# Side-chain substitutions in a minibinder against a universal stress protein

The target is a universal stress protein from Desulfovibrionaceae. Its binding site combines a helical surface, where hydrophobic side chains lie among polar ones, with neighboring loops that carry several arginines.

Target sequence: MSPQVETILLAVDFSEAAQYLAEYATIFAKGLGARLLVLYVSPSMNRYASLYVPPQSIRTLVDQILEGANRVMGEFMDARFADMAAEGRVEYGYAPEKILEVARKAGVDMIIMGTHGRRGVDRIPFGSVAEKVVKTATVPVLTVRPV

The starting design is a helical minibinder of 94 residues: SKEKFKKFIREYEKILDAAEKNLDNPETVDALIRLVNSMKIFAGLDKMEKQVKRTYELLLKSSLKTKDKGAIEFLKSAVKIGKKVPKEVIKELN

Everything said here about structures and binding comes from computational prediction, with nothing measured. Each design makes one substitution in the best binder so far, called the working design, and is compared with it.

## A18T

Binder A18, in helix 1, only grazes target L51 and V53. As a result of A18T, predicted affinity is neither gained nor lost. The threonine rests against target V53, while binder N22 loses contact with target L51, so the changes may cancel. The starting sequence remains the working design.

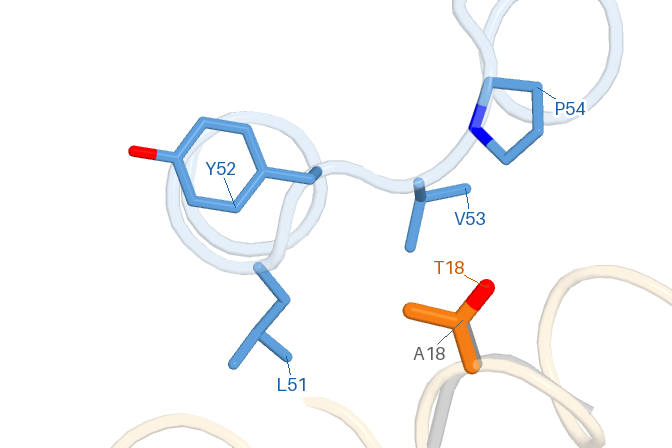
A18T beside target L51, V53 and P54, with the old side chain in gray, the new one in orange and target residues in blue. Only one of the repeated predictions is pictured each time, with dashes for its possible hydrogen bonds; a bond that most other predictions lack is treated as absent in the text.

## E11A

Binder E11, in helix 1, hydrogen-bonds to target S57 and lies against S57 and T60. As far as predicted binding goes, E11A is neutral. Alanine still touches both target residues without the hydrogen bond, which suggests that this bond is dispensable. The working design keeps E11.

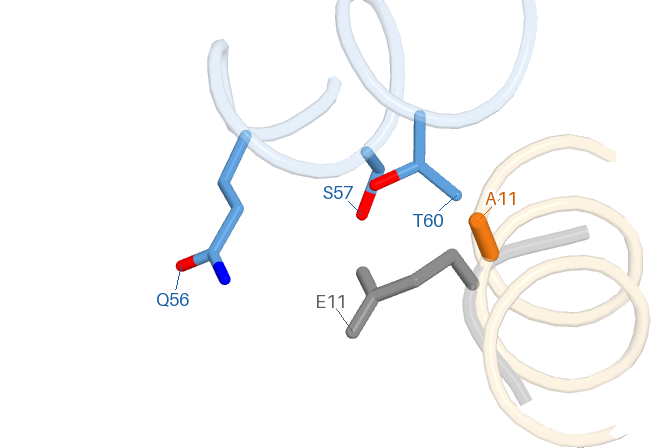
E11A with target Q56, S57 and T60.

## I33W

In helix 2, binder I33 leans on target R123. The modelled complex bearing I33W is likely no tighter or looser than with the working design. Tryptophan meets the same arginine and finds no other partner, so its extra bulk apparently goes unused. I33 stays.

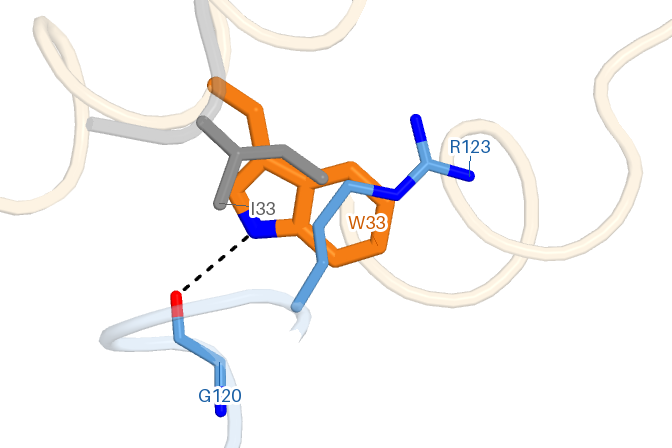
I33W near target G120 and R123.

## E11I

This substitution puts a branched hydrophobic residue in place of the binder glutamate that hydrogen-bonds to target S57. In this binder, E11I is predicted to impair binding. Isoleucine still touches target S57 and T60, but binder F8, I15 and F42 lose their respective contacts with target T60, S57 and L61. Since alanine is tolerated, the likelier problem is nonpolar bulk rather than the missing hydrogen bond. E11 is retained.

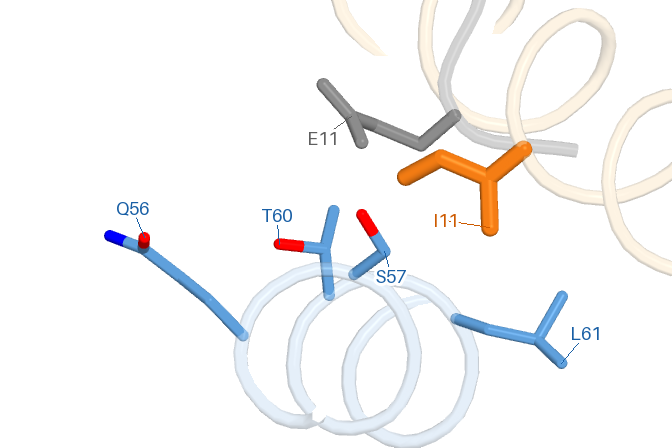
E11I facing target Q56, S57, T60 and L61.

## A71G

Binder A71, in helix 4, makes only glancing contact with target R123. With A71G, some predicted affinity is lost. Glycine remains just as peripheral, but elsewhere binder I15 and A31 give up interactions with target Y48. Glycine tends to destabilize helices, so the effect may travel through the binder's fold. The working design is unchanged.

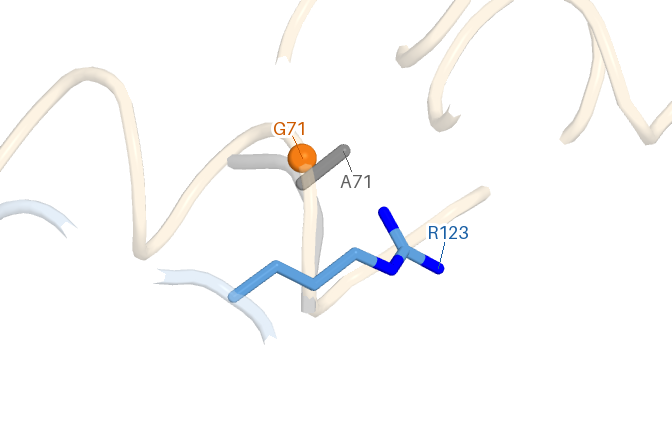
A71G next to target R123.

## F74D

Also in helix 4, binder F74 lies against target V121 and D122. For binding the target, F74D is computed to be neutral. Aspartate gives up both contacts and merely brushes target R123, suggesting that the ring contributes little at this loop. The substitution is not carried forward.

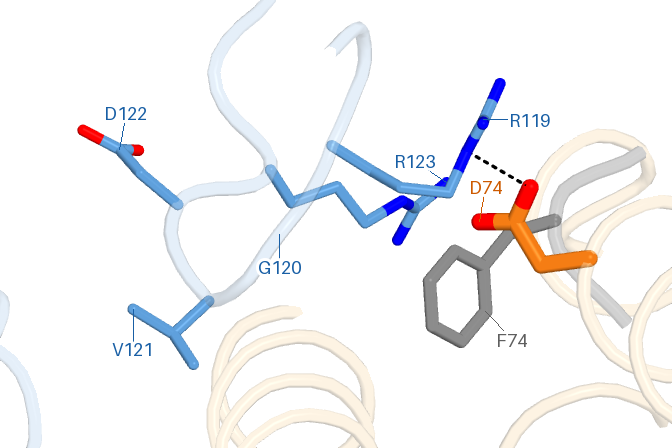
F74D alongside the target loop from R119 to R123.

## F42Q

Binder F42, in the loop after helix 2, covers target L61 and I65. The modelled complex bearing F42Q is likely looser than with the working design. Glutamine only skims target Q64, I65 and R71. A polar amide is probably a poor replacement for an aromatic ring over this hydrophobic patch, and F42 stays.

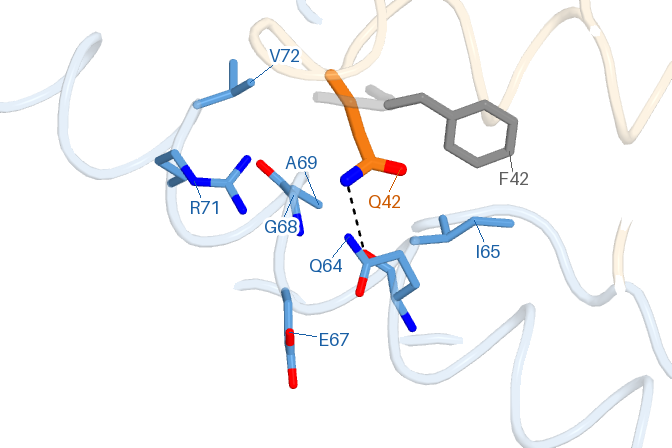
F42Q with target Q64, I65, G68 and R71.

## I15R

Binder I15, in helix 1, nestles among target Y48, S57 and L61. When introduced here, I15R severely impairs predicted binding. The binder can no longer be placed reliably on the target, so there are no new contacts to interpret. A plausible cause is the cost of forcing a long, charged side chain into largely hydrophobic surroundings. I15 is kept.

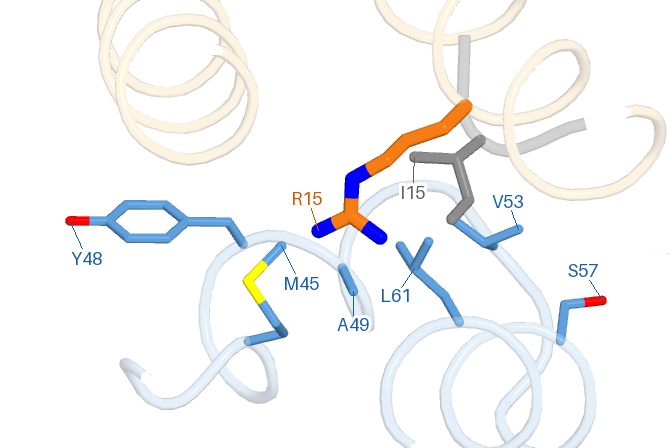
I15R among target Y48, V53, S57 and L61.

## E11K

E11K reverses the charge of the binder glutamate lying against target S57 and T60. As a result, a great deal of predicted affinity is lost. No dependable bound arrangement emerges, which leaves the explanation tentative. Removing the negative charge is harmless with alanine, so lysine's length or positive charge, perhaps opposed by nearby target R59, may be responsible. E11 remains.

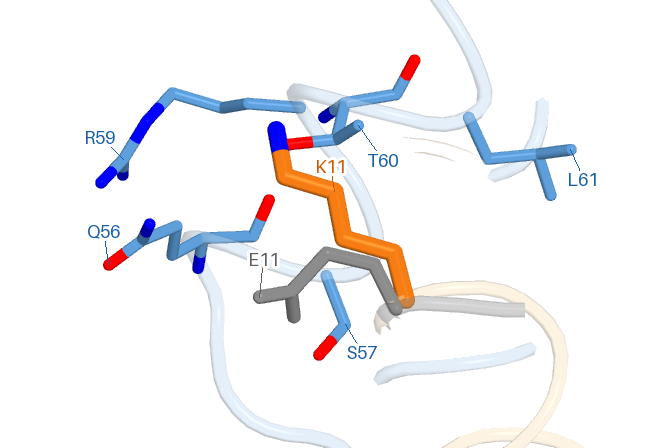
E11K laid onto the earlier design's pose, near target S57, R59 and T60.

## G70Y

Binder G70, in helix 4, has no consistent contact with the target. In terms of predicted binding, G70Y is neutral. Tyrosine hydrogen-bonds to the backbone of target G120 and V121 and touches G120 and R123, while binder I33 loses contact with that arginine. The contacts alone do not explain the lack of benefit, though bonds to an exposed loop may simply replace bonds to water. G70 stays.

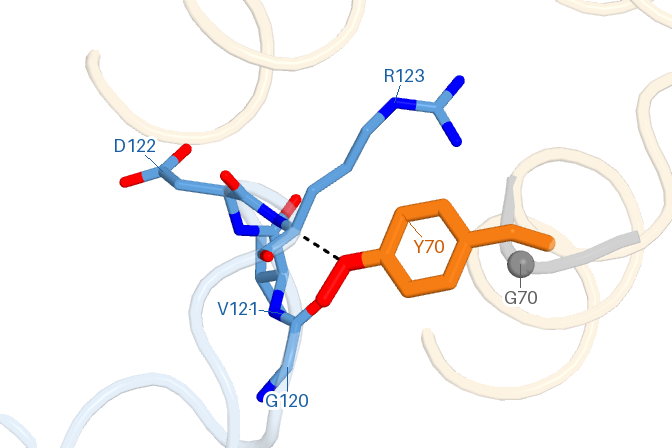
G70Y beside target G120, V121, D122 and R123.

## R34D

Binder R34, in helix 2, hydrogen-bonds to the backbone of target S44 and presses against M45 and R47, placing two positive charges close together. The modelled complex bearing R34D is likely tighter than with the working design.

Aspartate forms a salt bridge with target R47, and turning repulsion into attraction probably outweighs the lost contacts. The surroundings shift too: binder D30 trades its salt bridge with target R123 for one with R119, binder K40 no longer crowds the like-charged target R118, and binder I15 and A18 settle against target V53. R34D is carried forward into the working design.

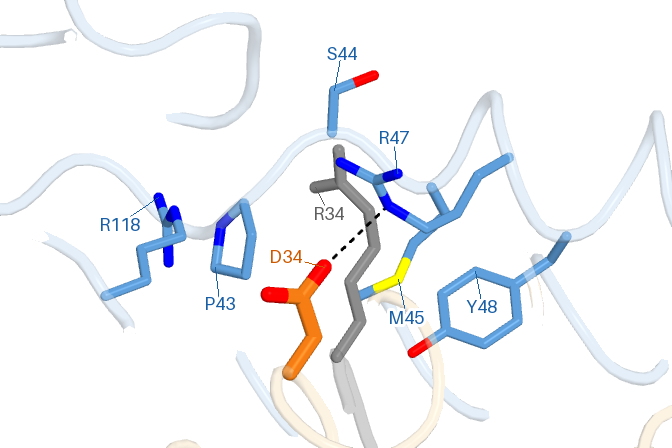
R34D with target S44, M45, R47 and R118.

## I41F

In the updated working design, binder I41 in helix 2 touches target I65, A69 and V72, and its backbone hydrogen-bonds to target R71. Introducing I41F improves predicted binding.

Phenylalanine keeps the nonpolar contacts and also reaches target F14, Y40 and G68, although the bond to R71 disappears. Next door, binder K40 gains hydrogen bonds to the backbone of target D13 and F14. The larger ring seems to fill a hydrophobic recess that isoleucine only partly occupies. The working design now carries R34D and I41F.

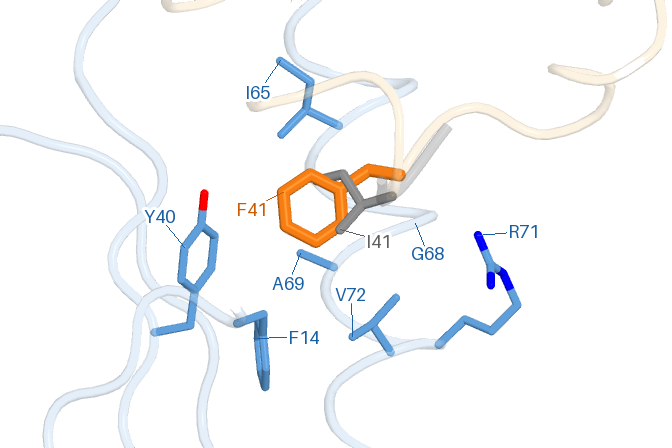
I41F among target F14, Y40, I65, G68, A69 and V72.

## L35I

Binder L35, in helix 2, sits against target Y48 and L61. With L35I, computed affinity neither rises nor falls. Isoleucine touches the same pair, so this spot appears to accept either branching pattern in a hydrophobic side chain of this size. L35 is retained.

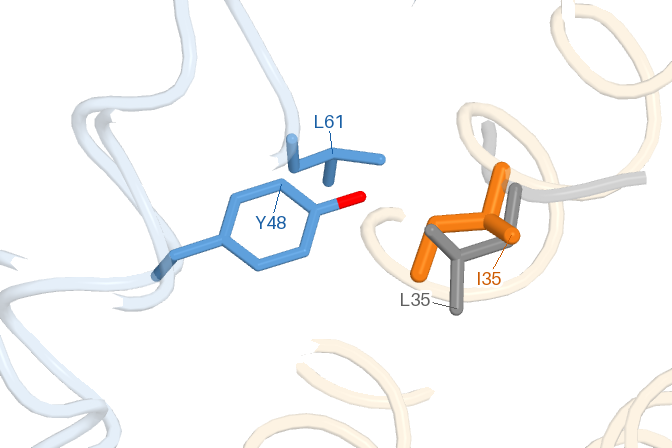
L35I against target Y48 and L61.

## A71L

Binder A71 now lies just within reach of target R119. As far as predicted binding goes, A71L is detrimental. Leucine makes no lasting target contact, while binder I15 and A18 lose target V53 and the contacts around target L51 are reshuffled. With glycine also unfavorable, alanine may suit this position by supporting helix 4 while taking up little room. A71 stays.

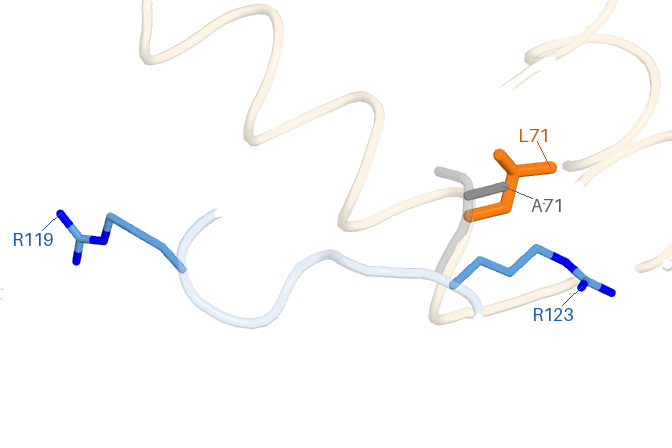
A71L near target R119 and R123.

## E11D

Binder E11 now touches target Q56, S57 and T60, and hydrogen-bonds to both the side chain and backbone of S57. The modelled complex bearing E11D is likely no different in strength from the working design's. Aspartate hydrogen-bonds to target S57 and T60, and binder K7 also bonds to T60. The shorter acid apparently suits these hydroxyl groups about equally well, and the working design keeps E11.

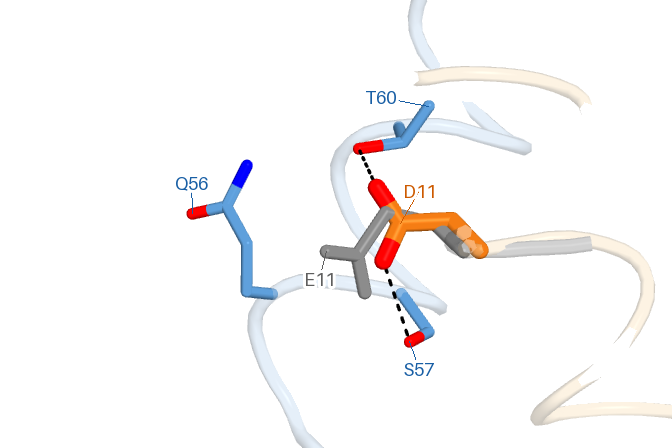
E11D facing target Q56, S57 and T60.

## E11L

Here leucine replaces the same binder glutamate, set against target Q56, S57 and T60. In this binder, E11L is expected to weaken binding. Leucine retains those neighbors, but hydrogen-bonds to target S57 only through its own backbone. As with isoleucine, a bulky nonpolar group may shield polar target atoms from water without offering them a partner. It is not adopted.

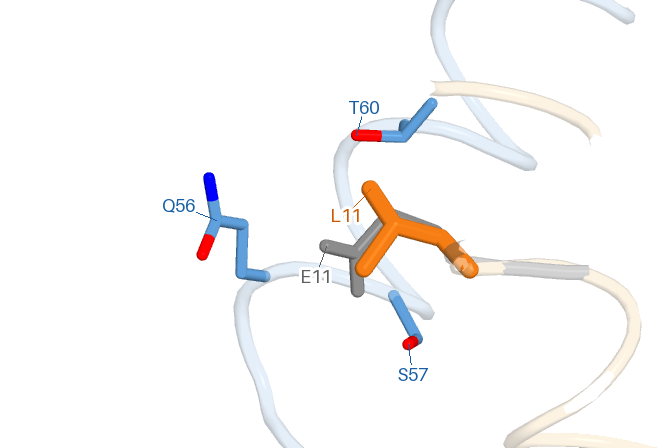
E11L beside target Q56, S57 and T60.

## What this target wants from a binder

The best design overall carries R34D and I41F. Its interface is modelled with confidence, and it is predicted to bind far better than the starting design.

Final sequence: SKEKFKKFIREYEKILDAAEKNLDNPETVDALIDLVNSMKFFAGLDKMEKQVKRTYELLLKSSLKTKDKGAIEFLKSAVKIGKKVPKEVIKELN

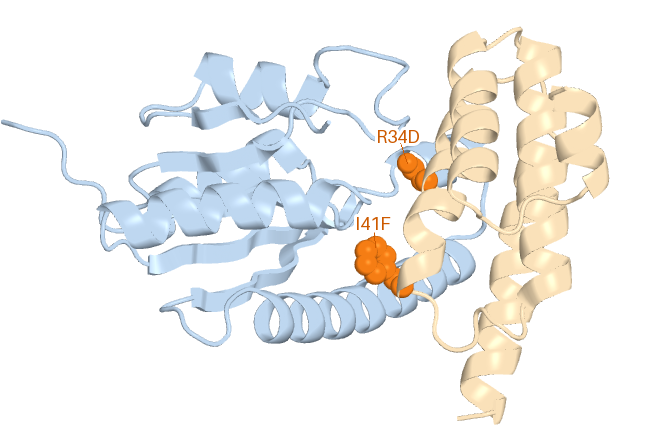
The whole final complex, with the target in pale blue, the binder in pale orange and the side chains from R34D and I41F as orange spheres.

The predictions favor a hydrophobic center built from binder helices 1 and 2 and the loop that follows. Binder I15 and L35 cover target Y48 and L61, with isoleucine serving equally well at 35, while binder F8 and F42 meet target L61 and Q64. At binder position 41, an aromatic ring that reaches target F14 and Y40 is preferred over isoleucine.

Beside that center, the models favor acidic side chains facing the target's arginines. In the final complex, binder D34 forms salt bridges with target R47 and R118, and binder E27, D30 and D68 add others with target R47 or R119. Binder position 11, opposite target S57 and T60, accepts glutamate, aspartate or alanine, and position 71 does best with alanine among the residues tried.

The predictions argue against arginine at binder positions 15 and 34, glutamine at 42, and lysine or bulky aliphatic residues at 11. They also show no reward for adding large rings at binder positions 33 or 70, beside the target's arginine-rich loop. Extra size appears most useful where the target offers a hydrophobic recess to fill.